Side-chain replacements in a nanobody designed against a DUF1700 domain-containing protein

The target, a DUF1700 domain-containing protein from Pediococcus acidilactici, had this sequence: MHEYIDELKSHLTELTAEEQLDVINFYTEYLADAGIETYAAAVDKLGTPVQLARKVLADYSIKASQTMDDTCAQT

The starting binder, a nanobody (VHH), had this sequence: QVQLQESGGGLVQAGGSLRLSCAASGSRIFVKSRGWYRQAPGKQRELLASISSDGSTNYADSVKDRFTISRDNAKNTVYLQINSLKPEDTAVYYCNSIRSGTGGAELDYWGQGTQVTVSS

In silico complex, binder last:
């Protein structure tokens, strides 16, 4: 299990350390909640770490844009 | 890592108003929606109001004329204004946060609840 999360982290280097921790903590919590304890089961559910990382980065870019818009509107 | 804290509950006379607050701490990524539920003794928990990440709101028909959900993104807080309170509104009020990540991963977070008691 830690192997999956460690590999996922290695593909999130474009994010800041805080952002990486946010993502890793979310998926660690999800895998534990779903009772997924093996690398193979994690891949079956979420895809390979590389595949998941690419989707996370794309989705995170959309969320970051929305956060930026809110910040600009405030000022 | 995500914590939700309700406040603003208490004892109030029928016809009164309260504003409930739900402050969230921790990560803000992947938030799909924030919502308010209530549960009276012996009843099922019911959805009252929700606010999606894009700001869209939804209300249960039973409360839509009296309850208003809002949020303050700078404080990571959602509110529920509850007006014209009736004894049947007596319940524990819970806030929730739904986070939905890519790959179909979804997690629900709940506060501990705040009691609202409406006396006649």

The site was a largely helical surface where the target's aromatic F26, Y27 and Y30 lay among the acidic D22, E29 and D33, with K55 and Y60 nearby. The binder met it mainly through CDR1 and CDR3. Residues are numbered sequentially along each chain, not by an antibody scheme. All structures and binding effects described here were computed, and none was measured at the bench. Each step changed the baseline, the best design up to that point.

Step 1 made two replacements in CDR3, R to Y at position 99 and A to V at position 105. R99 had rested against the target's F26, and A105 against F26, Y27 and Y30. The pair came out behind in the prediction. Y99 still met F26, but V105 kept only Y30, and the binder's T102 lost a hydrogen bond to the target's Y27 while gaining contact with L52. Valine may have crowded the loop, though this step could not separate the two replacements.

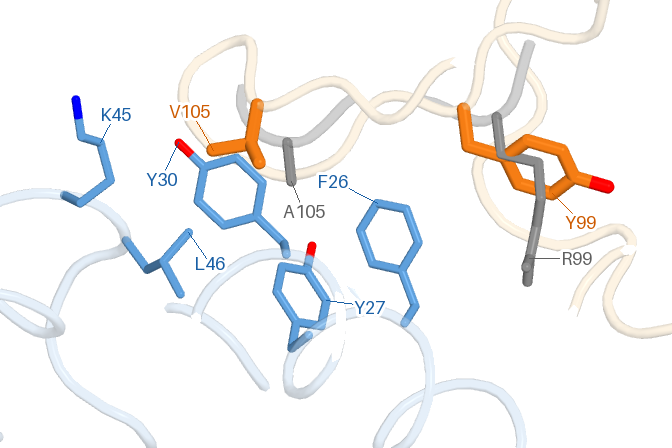
R to Y at position 99 and A to V at position 105 near the target's F26, Y27 and Y30, with old side chains gray, new ones orange and target residues blue. Here and below, any dashes link polar atoms that lie close in one sampled model; the description keeps to bonds found in a majority of the models.

Step 2 changed L to I at position 107 in CDR3, where leucine lay against the target's F26, E29, Y30 and D33. The prediction was about level, and the baseline stayed. Isoleucine kept all but D33, suggesting that a similarly sized aliphatic side chain could cover the important part of this patch.

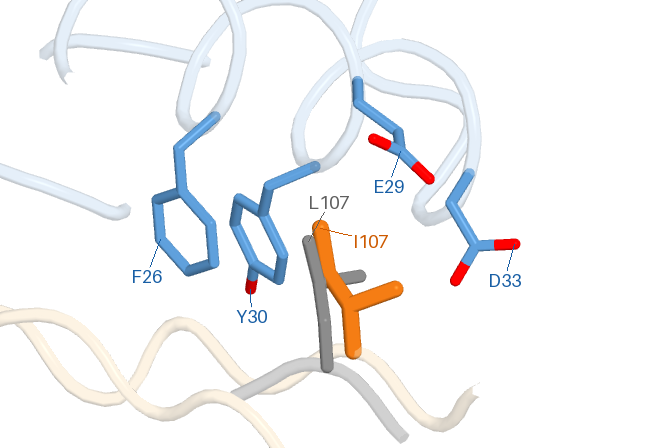
L to I at position 107, with the target's F26, E29, Y30 and D33.

Step 3 tried L to F at position 107, putting a ring where leucine had touched the same patch. This variant fell behind in the prediction and could not be placed reliably on the target. A rigid ring may have fitted poorly beside the target's F26 and Y30.

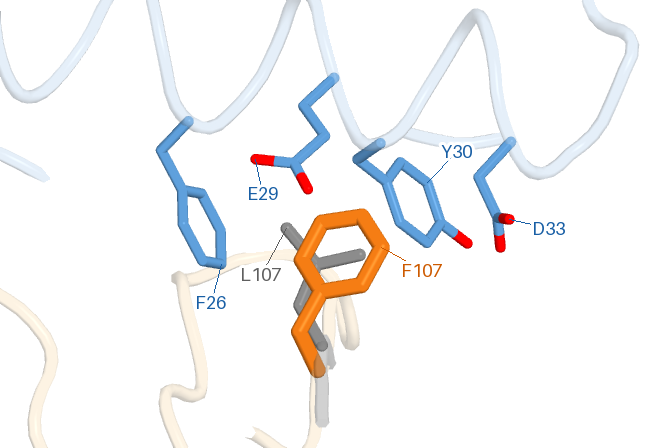
L to F at position 107, with the target's F26, E29, Y30 and D33.

Step 4 replaced A with L at position 105, where the methyl group had nestled among the target's F26, Y27 and Y30. The prediction put it behind the baseline. Its binding arrangement was uncertain, but lack of room among the rings was a plausible cause.

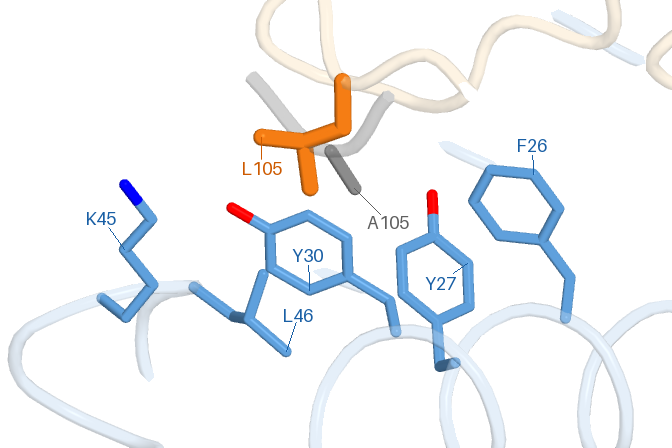
A to L at position 105, with the target's F26, Y27 and Y30.

Step 5 combined L to R at position 107 with Y to R at position 109. L107 had covered the target's F26, E29, Y30 and D33, while Y109, also in CDR3, touched and hydrogen-bonded to E29. The combination came out behind, with no dependable predicted placement. Arginine can pair with acids, but any such attraction apparently failed to repay the loss of the original side chains.

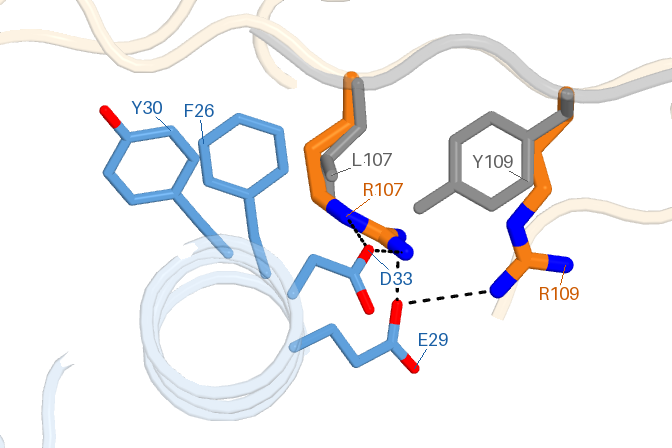
L to R at position 107 and Y to R at position 109, with the target's F26, E29, Y30 and D33.

Step 6 paired R to K at position 99 with L to F at position 107. Both original residues had touched the target's F26, and L107 also met E29, Y30 and D33. The variant trailed in the prediction. K99 only grazed F26, and F107 missed D33. The binder's CDR1 gained contacts, but T102 lost a hydrogen bond to the target's Y27, A105 left that ring, and Y109 lay less closely against E29. Since F107 had already fallen behind alone, lysine's share was unclear.

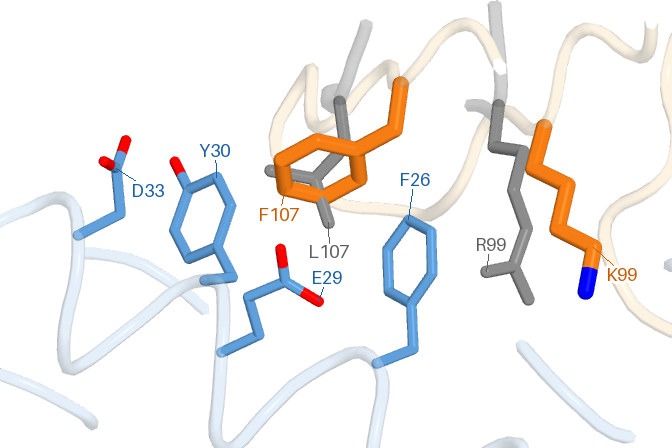
R to K at position 99 and L to F at position 107, with the target's F26, E29, Y30 and D33.

Step 7 changed V to L at position 31, a CDR1 residue with no steady target contact. The replacement came out behind in the prediction, and the complex became uncertain. Contacts did not explain this, although a larger side chain could have disturbed the loop itself.

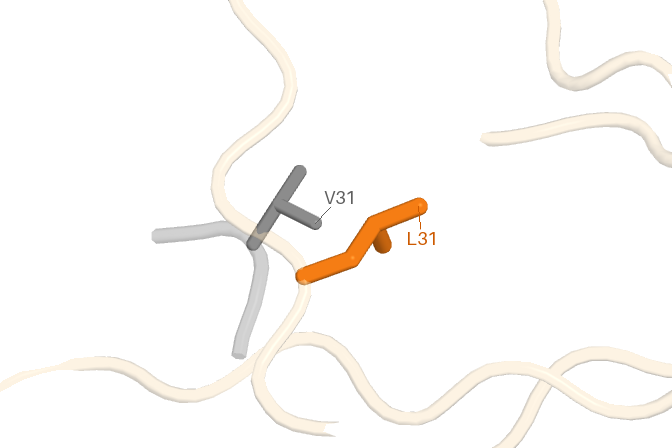
V to L at position 31, with no target residue close enough to be drawn.

Step 8 made A to V at position 105 alone, at the alanine that touched the target's F26, Y27 and Y30. It finished behind the baseline in the prediction. Valine kept F26 and Y30 but lost Y27, and the binder's T102 again lost a hydrogen bond to that tyrosine, while CDR1 contacts rearranged. Together with the leucine result, this suggested that position 105 needed to stay small for CDR3 to sit close.

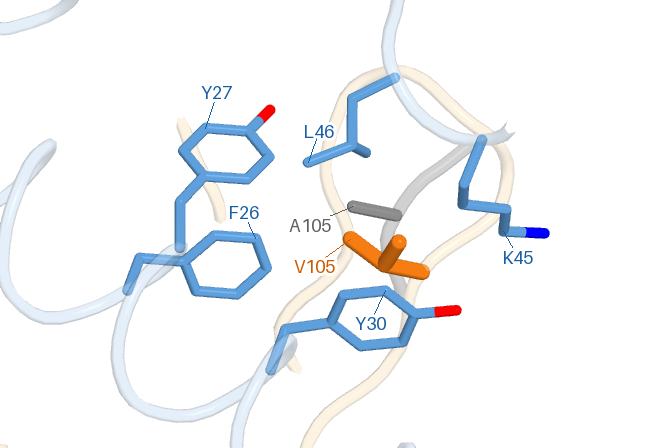
A to V at position 105, with the target's F26, Y27 and Y30.

Step 9 replaced G with R at position 101 in CDR3, where glycine had only brushed the target's F26 and Y27. The variant came out ahead in the prediction and became the baseline. R101 formed a salt bridge with the target's D22, hydrogen-bonded to Y60, and lay against V23, F26, Y27 and Y60. The binder shifted, its F30 moving from the target's F26 and Y27 to D59 and Y60, and its Q1 gaining a hydrogen bond to E29. Arginine probably suited this space because its long stem could cover nonpolar surface while its charged tip reached polar partners.

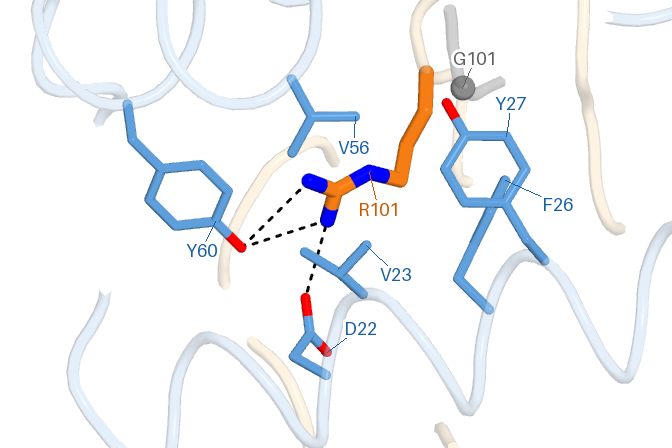
G to R at position 101, with the target's D22, V23, F26, Y27 and Y60.

Step 10 changed E to N at position 106, a CDR3 residue that skimmed the target's F26 and Y30. It came out neither ahead nor behind in the prediction and was not kept. Asparagine made only faint contact with Y30, so the charge here seemed to matter little.

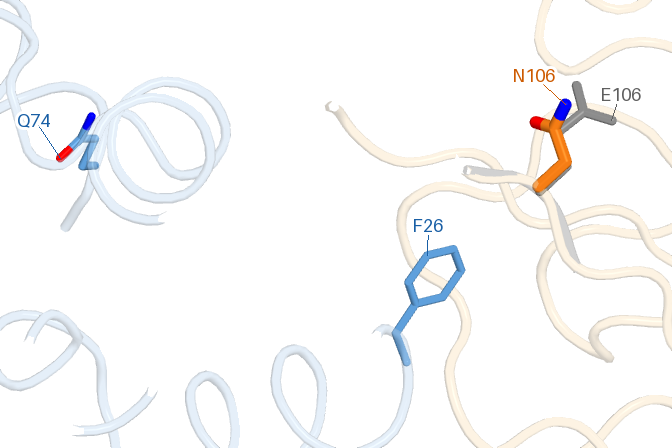
E to N at position 106, with the target's F26 and Q74.

Step 11 joined R to T at position 99 with G to Q at position 103, both in CDR3. In this baseline, R99 formed a salt bridge with the target's D22 as well as touching F26, and G103 lightly met K45 and L46. The prediction placed the pair far behind, without a reliable arrangement on the target. Threonine could not supply the salt bridge, and glutamine may have restricted a flexible turn. Either could have been responsible.

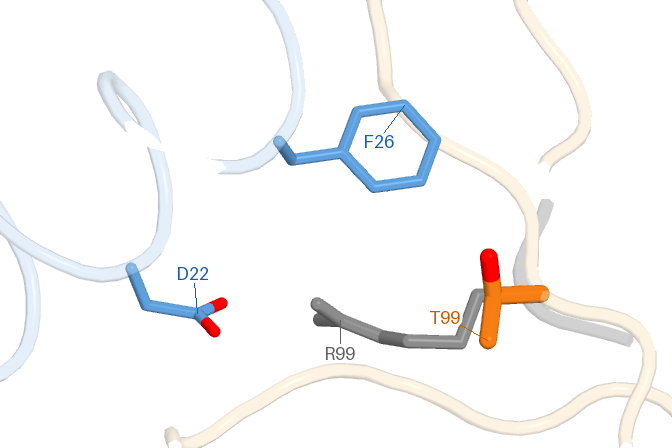
R to T at position 99, with the variant laid onto the earlier design's pose beside the target's D22 and F26.

Step 12 combined R to Y at position 99 with T to L at position 102. R99 had engaged the target's D22 and F26, while T102 made a backbone hydrogen bond to Y27 and touched K55 and V56. This pair came out far behind in the prediction, and its placement was unresolved. The lost positive charge, added bulk at position 102, or both might have been the cause.

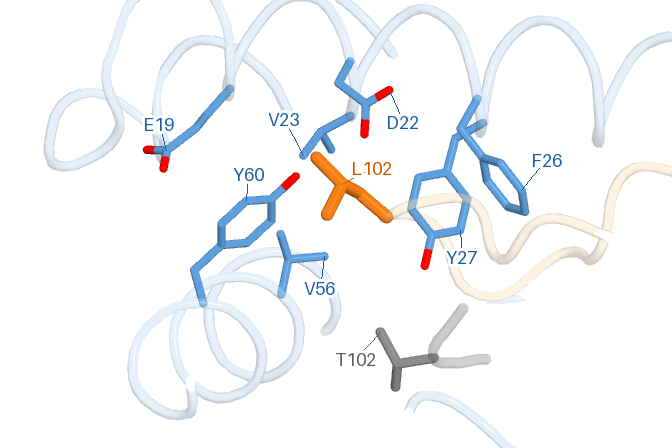
T to L at position 102, with the variant laid onto the earlier design's pose near the target's F26, Y27, V56 and Y60.

Step 13 tried R to K at position 101, where arginine linked the target's D22 and Y60 across V23, F26 and Y27. Lysine came out behind in the prediction. It kept the salt bridge, the hydrogen bond and the contacts with F26 and Y27, but no longer lay against V23 or Y60. Charge alone therefore seemed insufficient, and arginine's broad, flat tip probably filled the space better.

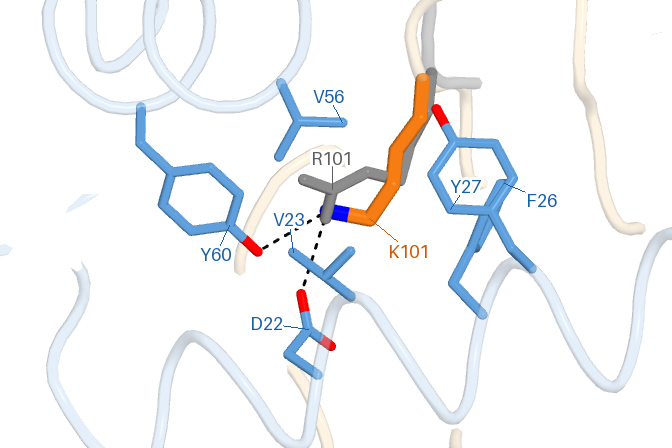
R to K at position 101, with the target's D22, V23, F26, Y27 and Y60.

Step 14 made G to S at position 55 in the binder's CDR2 and Y to F at position 109. The glycine had no steady target contact, and the tyrosine hydrogen-bonded to the target's E29. Together they moved ahead in the prediction, and both entered the baseline. S55 remained off the interface, and F109, lacking the hydroxyl, only grazed E29. The binder's R28 gained contact with the target's Q74, while Q1 left N25. These contacts did not readily explain the gain, and neither replacement could be credited alone.

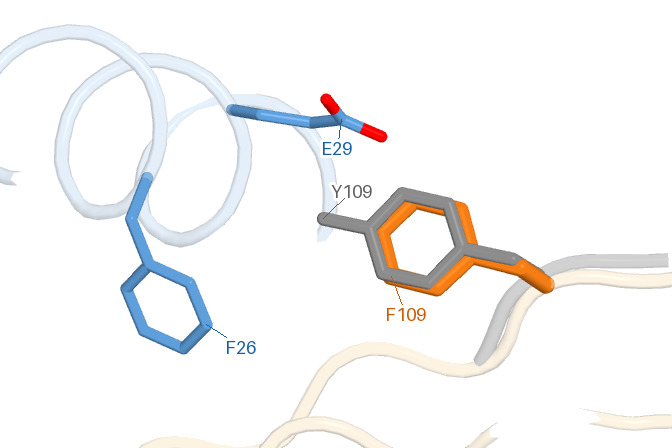
Y to F at position 109, with the target's F26 and E29.

Step 15 replaced R with L at position 101, the residue that bonded to the target's D22 and Y60 and covered V23, F26 and Y27. The variant dropped far behind in the prediction. Leucine kept only F26 and Y27, and the binder shifted. Its larger setback than lysine's suggested that reach and polar bonding mattered alongside nonpolar contact.

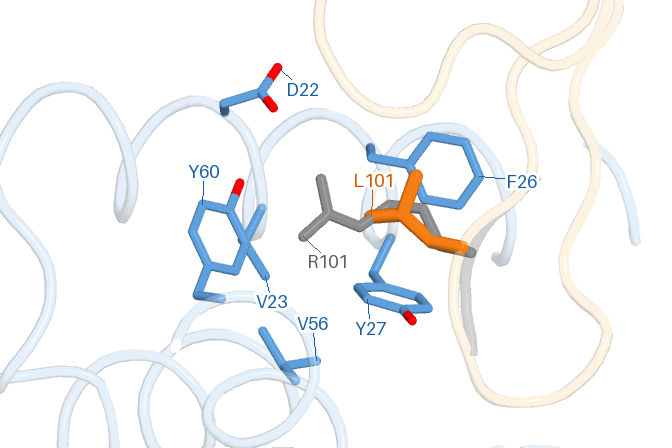
R to L at position 101, with the target's D22, V23, F26, Y27 and Y60.

Step 16 changed T to I at position 102. Threonine had touched the target's K55, V56 and D59 while its backbone hydrogen-bonded to Y27. The prediction left isoleucine far behind. It still met K55 and D59 but lost V56, and the backbone bond went to D59 instead of Y27. The bulkier side chain probably displaced the loop from its seat by Y27.

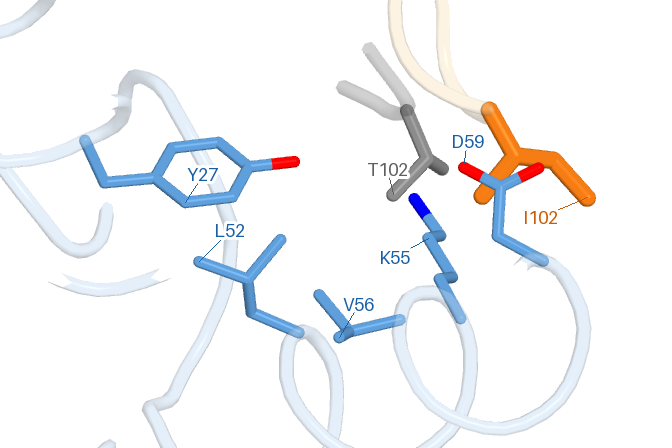
T to I at position 102, with the target's Y27, K55, V56 and D59.

Step 17 tried I to L at position 29 in CDR1, where isoleucine touched the target's D22, Y60 and C72. The two designs were roughly even in the prediction, so isoleucine stayed. Leucine kept only Y60, and the binder's R28 lost the target's Q74, suggesting that the vanished contacts contributed little.

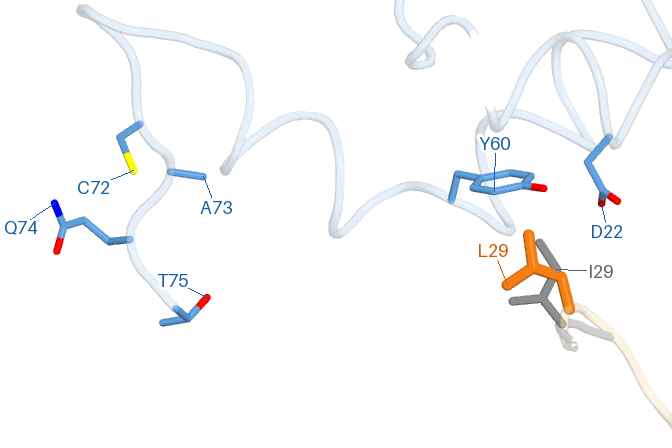
I to L at position 29, with the target's D22, Y60, C72 and Q74.

Step 18 replaced T with A at position 102, where threonine lay against the target's K55, V56 and D59 and bonded through its backbone to Y27. Alanine came out ahead in the prediction and was kept. It preserved the backbone bond and the K55 contact, while the binder's F30 gained the target's K63 and R28 lost Q74. Set beside the isoleucine result, this implied that a small side chain let the backbone settle against Y27, and that the threonine hydroxyl was dispensable.

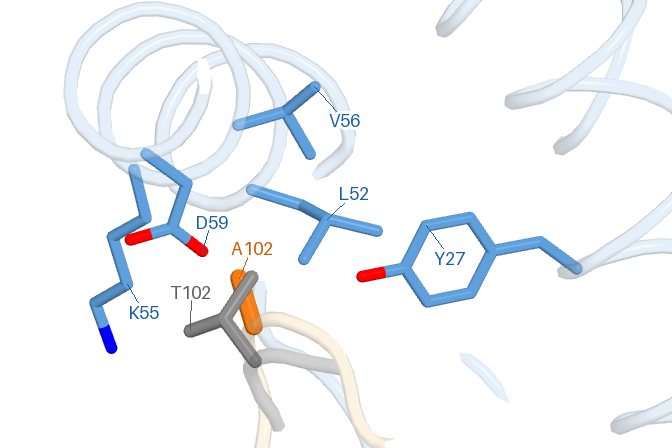
T to A at position 102, with the target's Y27, K55, V56 and D59.

The best design overall carried G to S at position 55, G to R at position 101, T to A at position 102 and Y to F at position 109. It came out far ahead of the start in the prediction, with a confidently modelled interface that also brought the binder's V31, S53 and R71 against the target's M68.

Its sequence was: QVQLQESGGGLVQAGGSLRLSCAASGSRIFVKSRGWYRQAPGKQRELLASISSDSSTNYADSVKDRFTISRDNAKNTVYLQINSLKPEDTAVYYCNSIRSRAGGAELDFWGQGTQVTVSS

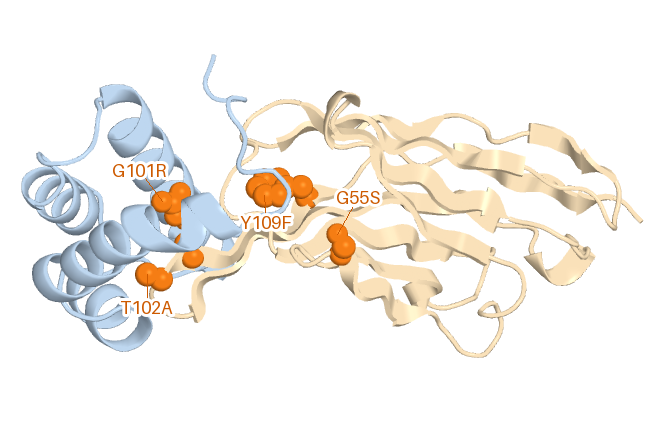
The whole final complex, with the target pale blue, the binder pale orange and the side chains that differ from the start as orange spheres.

For this target, the predictions favored a CDR3 fitted closely around its F26, Y27 and Y30. Binder position 101 was best served by arginine, which spanned the rings and bonded to the target's D22 and Y60. R99 also paired with D22 and seemed worth keeping, although it was never replaced alone. Positions 102 and 105 favored alanine, the first keeping its backbone bond to the target's Y27 and the second tucked among the rings. Position 107 suited leucine or isoleucine. In CDR1, either of those served at position 29 against the target's Y60, beside the binder's F30, while S55 and F109 were supported only as a pair.

The predictions argued against lysine and especially leucine at binder position 101, larger side chains at positions 102 and 105, phenylalanine at position 107, paired arginines at positions 107 and 109, and leucine at position 31. They favored one long, charged side chain where there was room and a polar partner, and small ones where the loop itself had to approach the target.